Target, a BRO family protein from Clostridium: MKNNLLTKMTEFEGQKVEIIIEENVLFELYSTGMALGYIKKNNIGKIYPQKDRIDKIIKNAEITPCVHGVHTYLTEDMLYDFMLESRTEKCKKFIN

Starting design, a minibinder of 63 residues: MSEEKKDEERRRRLEHLLRILKEMKDGFEAELNDPDPSPEDKETLERLIRFVEHMEDEIEEML

Predicted complex (target, then binder):
Amino acid sequence: MKNNLLTKMTEFEGQKVEIIIEENVLFELYSTGMALGYIKKNNIGKIYPQKDRIDKIIKNAEITPCVHGVHTYLTEDMLYDFMLESRTEKCKKFIN
Amino acid sequence: MSEEKKDEERRRRLEHLLRILKEMKDGFEAELNDPDPSPEDKETLERLIRFVEHMEDEIEEML
Repeated sequence: MKNNLLTKMTEFEGQKVEIIIEENVLFELYSTGMALGYIKKNNIGKIYPQKDRIDKIIKNAEITPCVHGVHTYLTEDMLYDFMLESRTEKCKKFIN
Repeated sequence: MSEEKKDEERRRRLEHLLRILKEMKDGFEAELNDPDPSPEDKETLERLIRFVEHMEDEIEEML
């Protein structure tokens, strides 16, 4: 019955990334995207994820993230695919 | 399944992830060196490398 979740919060360049350790290591999708630079600011200077770009990367990489309640997570292999697609999105501007 | 076997499986997953992160870092570093990326692409690659290095440190602490 007890929760075997090990939750770790790390901070990369001012952005918090939530990591959950169970059978797989899970990375919260939108905090990870913000850590990779997919951010935007509102009029007050509050920082938000560029959700449209992050979701497009997920779709293009054909990733099906894990949904737990209101949060969305990437496994190890999904993180790998996400980061490769993120690099491609940023570096292959002329290909499309 | 025994607790020892579950701990070994988690350790193997963390070591596998660490191996993946190191391979990704090598690839990003190679792109920085040839051909010359645009300034925006360079900044993107450098951020990805820094993120990978940060996650390597975090994963190594979990081992």

Two binder helices lay across a site built from target helices and strands. Target Phe12, Phe27, Leu36, Tyr80 and Met83 offered a largely hydrophobic surface, bordered by charged residues including Lys8, Glu13, Glu76 and Arg87. All structures and outcomes here were computed, and none was measured experimentally. Each candidate was a mutation of the baseline, the best binder up to that point, and was compared with it.

## Candidate 1: Ile20Met

Ile20, on binder helix 1, only grazed target Asp77 and Tyr80. Once Ile20Met was in the sequence, predicted affinity was essentially unchanged, and the baseline stood. Methionine rested against both residues, but the closer contact apparently offered no net benefit.

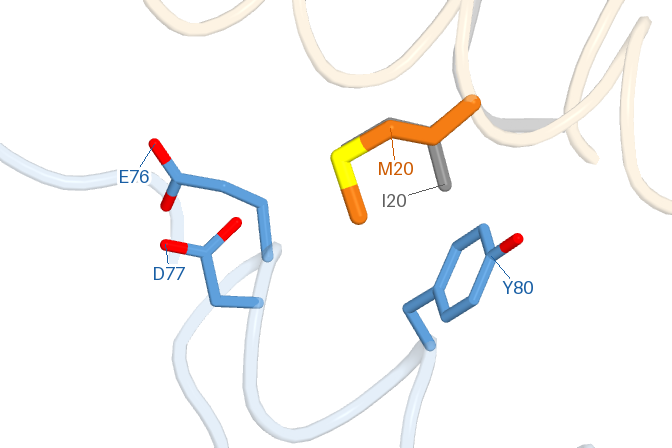
Ile20Met, with the old side chain gray, the new one orange, and target Glu76, Asp77 and Tyr80 blue. Dashes in these pictures mark polar contacts in a single prediction; the text counts only contacts that most of the models share.

## Candidate 2: Phe51Tyr

Phe51, on binder helix 2, sat among target Phe12, Ala35, Leu36 and Met83. In the Phe51Tyr variant, predicted recognition of the target was poorer than in the baseline, so phenylalanine stayed. No reliable pose emerged. A plausible cost was burying a hydroxyl in hydrophobic surroundings without a hydrogen-bond partner.

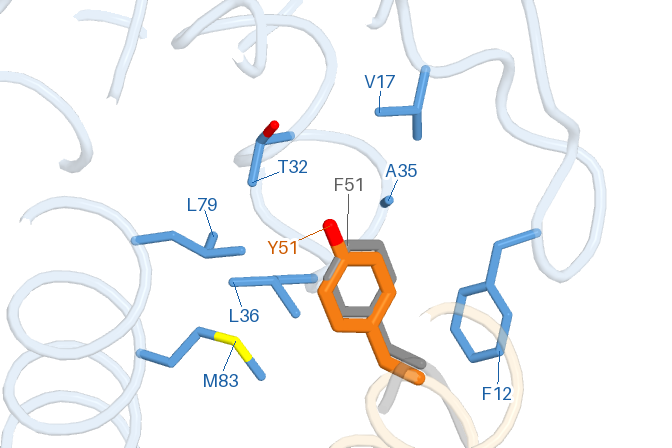
Phe51Tyr among target Phe12, Ala35, Leu36 and Met83.

## Candidate 3: Phe28Gln

Phe28, on binder helix 1, leaned on target Met83. The model suggested that Phe28Gln left affinity lower than before, and it was dropped. The variant could not be placed with confidence, but a flexible, polar amide was probably a poor substitute for a ring against methionine.

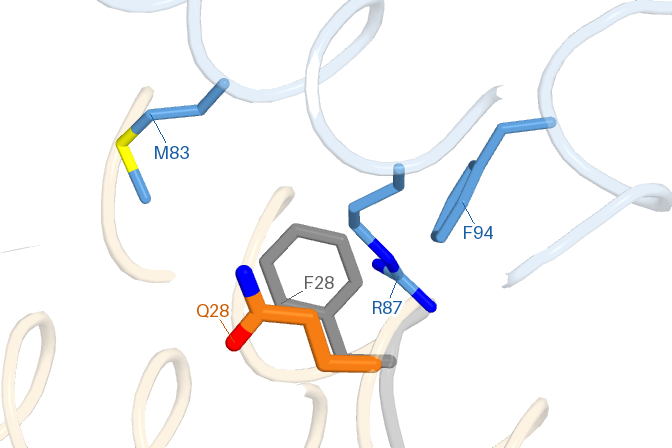
Phe28Gln with target Met83, Arg87 and Phe94.

## Candidate 4: Leu17Tyr

Leu17, on binder helix 1, contacted target Val25, Phe27 and Glu76. The computed outcome of Leu17Tyr was a less stable complex, and the baseline was kept. The pose was uncertain, so crowding by the larger ring remained only a possible explanation.

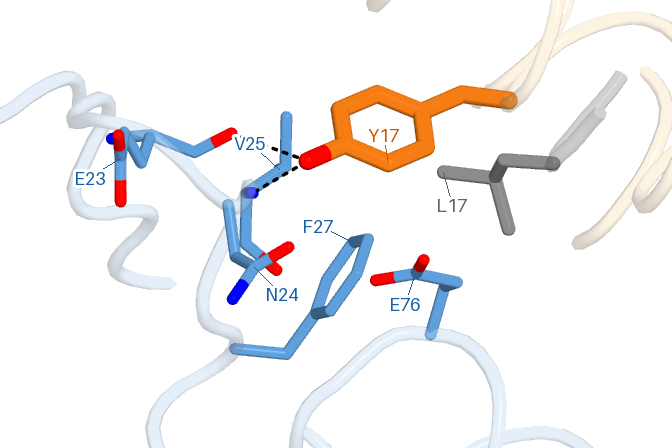
Leu17Tyr beside target Val25, Phe27 and Glu76.

## Candidate 5: Arg13Met

Arg13, on binder helix 1, lay against target Glu23 and hydrogen-bonded to its backbone and to target Asn24. The binder with Arg13Met was expected to bind about as avidly as the baseline and was not adopted. Methionine touched both loop residues without hydrogen bonding, suggesting that packing could stand in for those bonds.

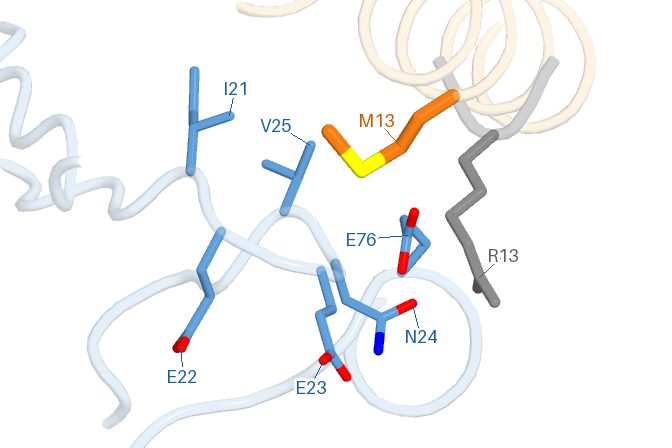
Arg13Met near target Ile21, Glu23 and Asn24.

## Candidate 6: Ile20Val

Binder Ile20 had only marginal contact with target Asp77 and Tyr80. With Ile20Val in place, predicted affinity stayed about level, and the baseline remained. Valine settled against target Tyr80, and binder Thr44 gained contact with target Cys91. Neither adjustment seemed to matter much.

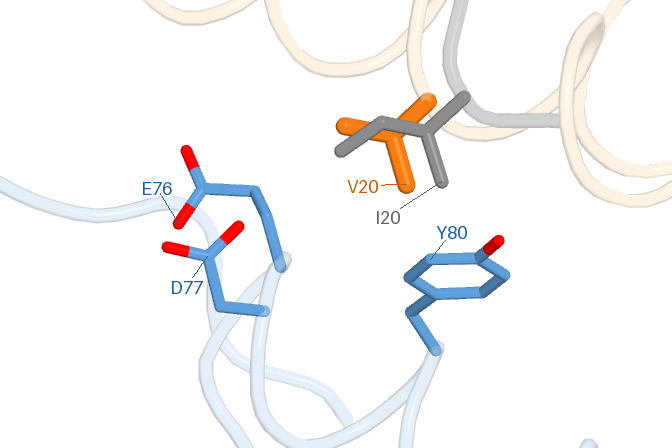
Ile20Val with target Glu76, Asp77 and Tyr80.

## Candidate 7: Leu14Ile

Leu14, on binder helix 1, just brushed target Val25. In the Leu14Ile variant, modelled recognition roughly equalled that of the baseline, so leucine stayed. Isoleucine made no lasting contact with the target, and there had probably been little to lose.

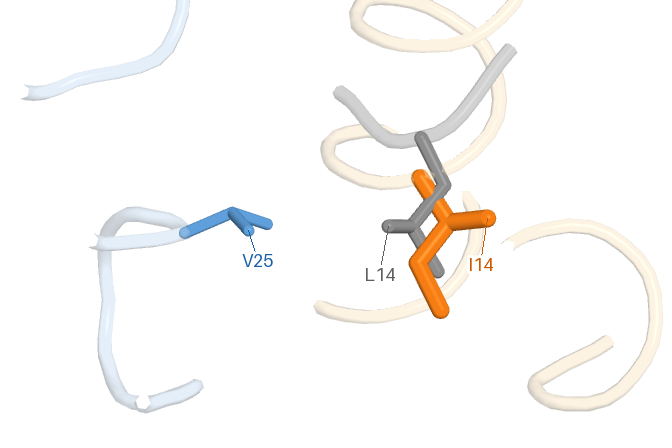
Leu14Ile with target Val25.

## Candidate 8: Glu58Tyr

Glu58, on binder helix 2, lay against a target strand, forming a salt bridge with Lys8 and a hydrogen bond with Thr10. The model suggested that Glu58Tyr left affinity about where it was, and it was set aside. Tyrosine rested on target Thr10 and Ile19, perhaps offsetting the lost polar bonds with nonpolar contact.

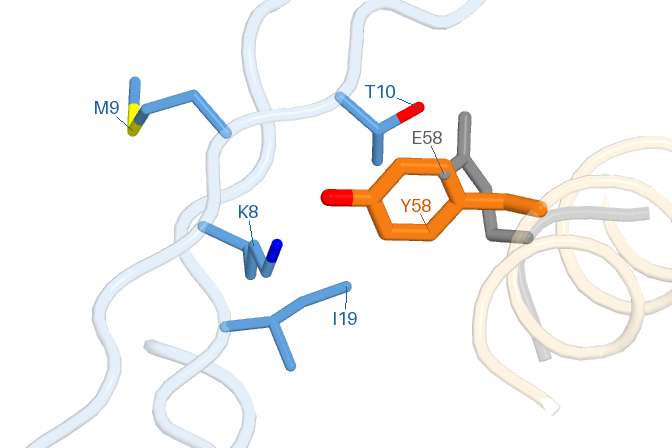
Glu58Tyr beside target Lys8, Thr10 and Ile19.

## Candidate 9: Thr44Ser

Thr44, on binder helix 2, touched target Lys90. The predicted outcome of Thr44Ser was a complex of similar stability, leaving the baseline in place. Serine kept that contact, while binder Arg47 lost its hydrogen bond to the backbone of target Ala35. Neither that bond nor threonine's methyl group appeared essential.

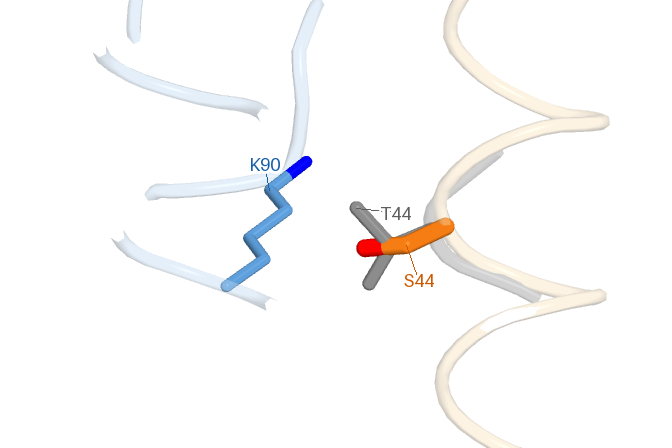
Thr44Ser with target Lys90.

## Candidate 10: Phe28Tyr

This mutation added a hydroxyl to binder Phe28, the ring against target Met83. The binder with Phe28Tyr was expected to bind less avidly than the baseline and was discarded. No dependable pose was available. Taken with the glutamine result, this suggested that polar groups were unwelcome here even when the ring was preserved.

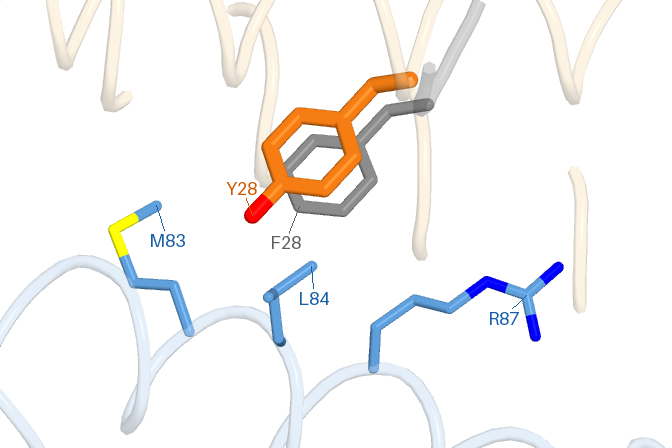
Phe28Tyr near target Met83, Leu84 and Arg87.

## Candidate 11: Leu45Thr

Leu45, on binder helix 2, lay along target Arg87. Once Leu45Thr was introduced, predicted affinity was much the same, and the baseline held. The shorter threonine scarcely reached Arg87, while binder Arg47 gained contact with target Phe12. The leucine contact was probably minor, or its loss was compensated.

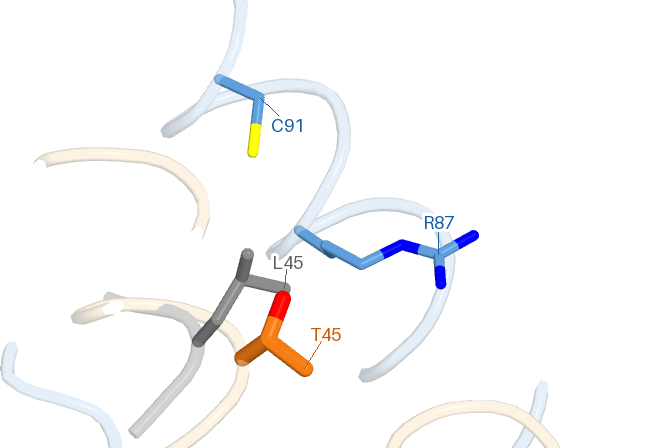
Leu45Thr with target Arg87 and Cys91.

## Candidate 12: Arg13Ile

Binder Arg13 still hydrogen-bonded to the target loop at Glu23 and Asn24. In the Arg13Ile variant, predicted recognition improved, and this became the baseline. Isoleucine kept contact with target Glu23 but made no hydrogen bonds. Since methionine had been neutral, removing the charge was unlikely to be the whole reason. A compact, branched side chain may have fitted the loop better.

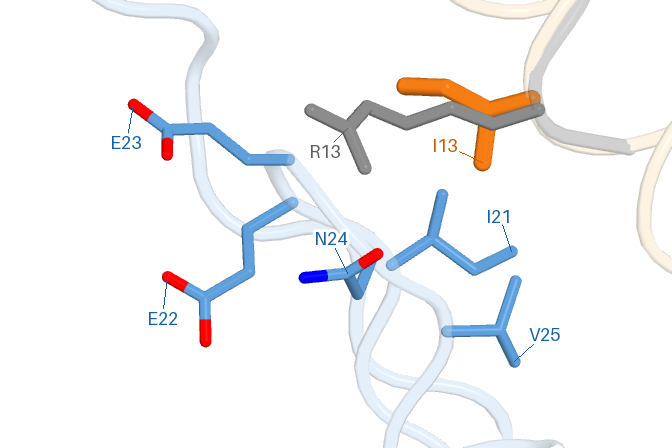
Arg13Ile, with the old binder overlaid on the new pose, near target Ile21, Glu23 and Asn24.

## Candidate 13: Leu48Val

In this baseline, Leu48 on binder helix 2 spanned target Leu36 and Met83. The model suggested that Leu48Val lowered affinity, so leucine was retained. Valine reached only Met83. Elsewhere, binder Phe28 gained contact with target Leu84, and binder Met55 parted from target Val17. The shorter side chain likely left the hydrophobic centre underfilled.

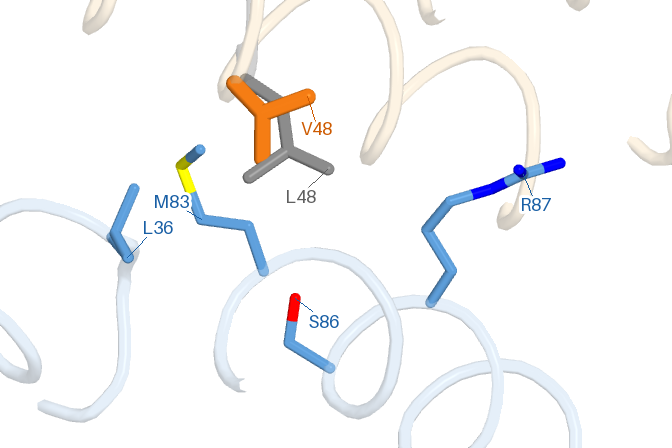
Leu48Val among target Leu36, Met83 and Arg87.

## Candidate 14: Ile20Ala

Binder Ile20 now pressed against target Glu76. The computed outcome of Ile20Ala was a more stable complex, and it was carried forward with Arg13Ile. Alanine hardly met Glu76, but binder His16 gained a hydrogen bond to that residue, while binder Met24 lost contact with target Met83. Trimming the side chain may have made room for the new bond. Methionine and valine, both larger than alanine, had been neutral, although on an earlier baseline.

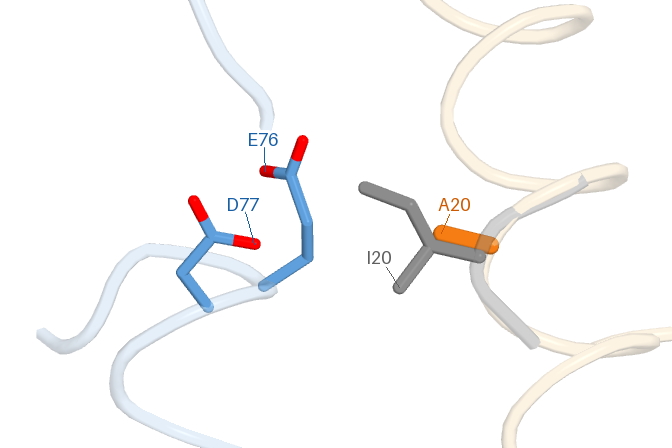
Ile20Ala with target Glu76 and Asp77.

## Candidate 15: Arg47Phe

Arg47, on binder helix 2, formed a salt bridge with target Glu13 and touched Leu36, but sat near the target's positively charged Lys90. The binder with Arg47Phe was expected to bind more avidly and became the baseline. The ring lay against target Phe12 and Leu36, and binder Phe51 gained contact with target Met83. Binder Leu48, Phe51 and Met55 lost contact with target Leu36, Ala35 and Ile19, respectively. Aromatic packing and relief of charge repulsion probably outweighed these losses and that of the salt bridge.

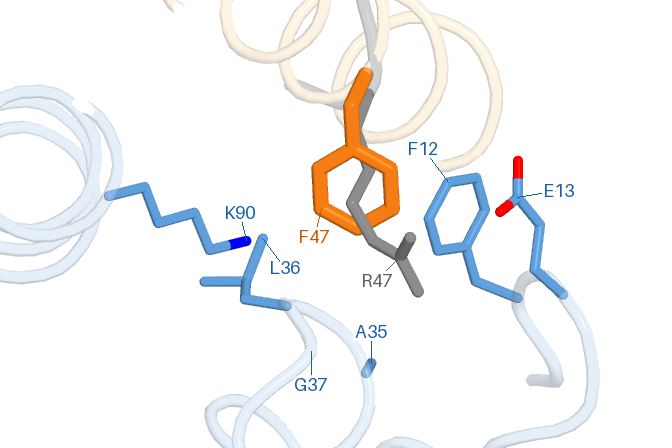
Arg47Phe among target Phe12, Glu13, Leu36 and Lys90.

## Candidate 16: Glu56Met

Glu56, on binder helix 2, had no persistent contact with the target. Once Glu56Met was in the sequence, predicted affinity was about the same, and the mutation was not kept. Methionine found no partner either, consistent with a position outside the interface.

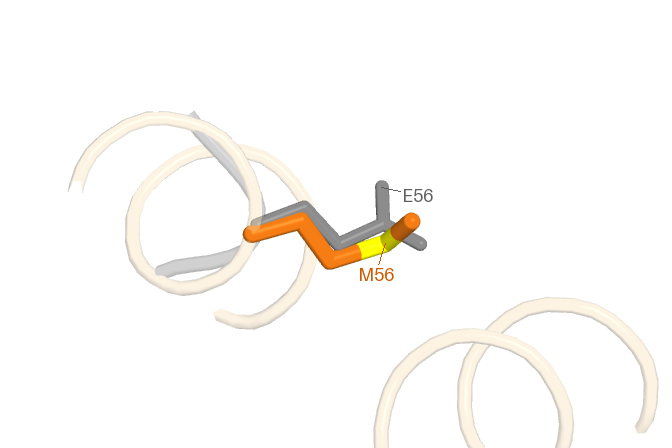
Glu56Met, with no target residue near enough to be drawn.

## Candidate 17: Phe28Ile

Binder Phe28 by now rested on both Tyr80 and Met83 of the target. In the Phe28Ile variant, predicted recognition was far poorer than in the baseline, which was retained. Isoleucine only skimmed those residues, although binder Phe47 gained contact with target Glu13. Hydrophobicity alone appeared insufficient without the reach and flat face of the phenyl ring.

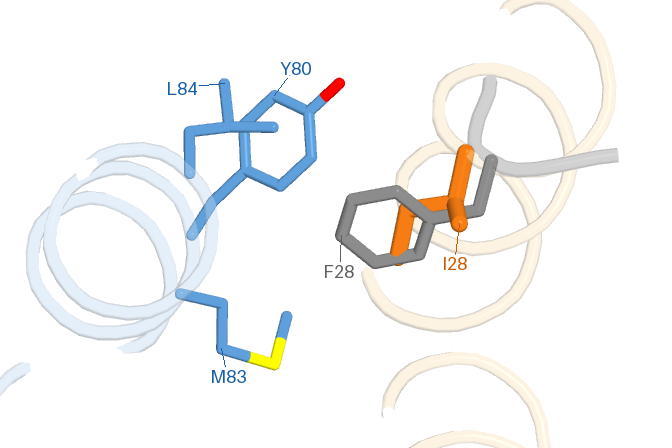
Phe28Ile beside target Tyr80, Met83 and Leu84.

## Candidate 18: Leu17Gly

Binder Leu17 still lay against target Val25, Phe27 and Glu76. The model suggested that Leu17Gly left affinity higher than before, and it was adopted. Glycine made only faint contact with Val25 and Glu76, but binder Ile13, Ala20 and Met24 gained contact with target Ile21, Glu76 and Met83, respectively. Binder His16 lost its hydrogen bond to target Glu76, and binder Thr44 left target Lys90. Glycine usually costs helix stability, but removing bulk may have let helix 1 settle closer, which also fitted the poorer result with tyrosine.

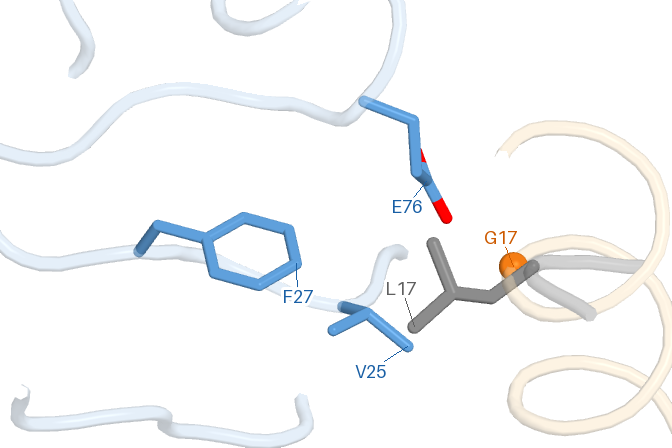
Leu17Gly with target Val25, Phe27 and Glu76.

## Final design and target preferences

The best design combined Arg13Ile + Leu17Gly + Ile20Ala + Arg47Phe. It was predicted to bind far better than the starting design, and its interface was modelled with confidence.

Final sequence: MSEEKKDEERRRILEHGLRALKEMKDGFEAELNDPDPSPEDKETLEFLIRFVEHMEDEIEEML

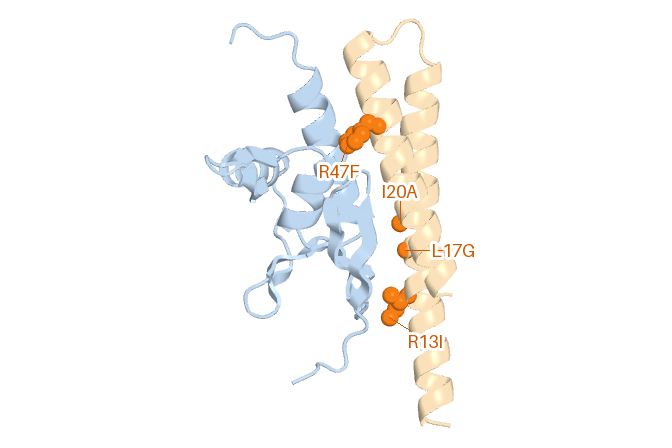
The final complex, with the target pale blue, the binder pale orange, and side chains that differ from the start as orange spheres.

The predictions favored a hydrophobic centre, with binder Phe28, Phe47, Leu48 and Phe51 together covering target Phe12, Leu36, Tyr80 and Met83. Along binder helix 1, they favored isoleucine at 13 and very small residues at 17 and 20, where less bulk seemed to help neighbouring residues engage.

At the rim, the final model paired binder Glu31 and Asp41 with target Arg87, binder Glu58 and Glu61 with target Lys8, and binder Arg50 with target Glu13. Of these, only Glu58 was varied, and tyrosine served about as well. The mutations tried at binder positions 14, 44, 45 and 56 also made little difference.

The changes to avoid, according to the predictions, were a hydroxyl on either binder Phe28 or Phe51, glutamine or especially isoleucine at 28, a shortening to valine at 48, and a bulky tyrosine at 17.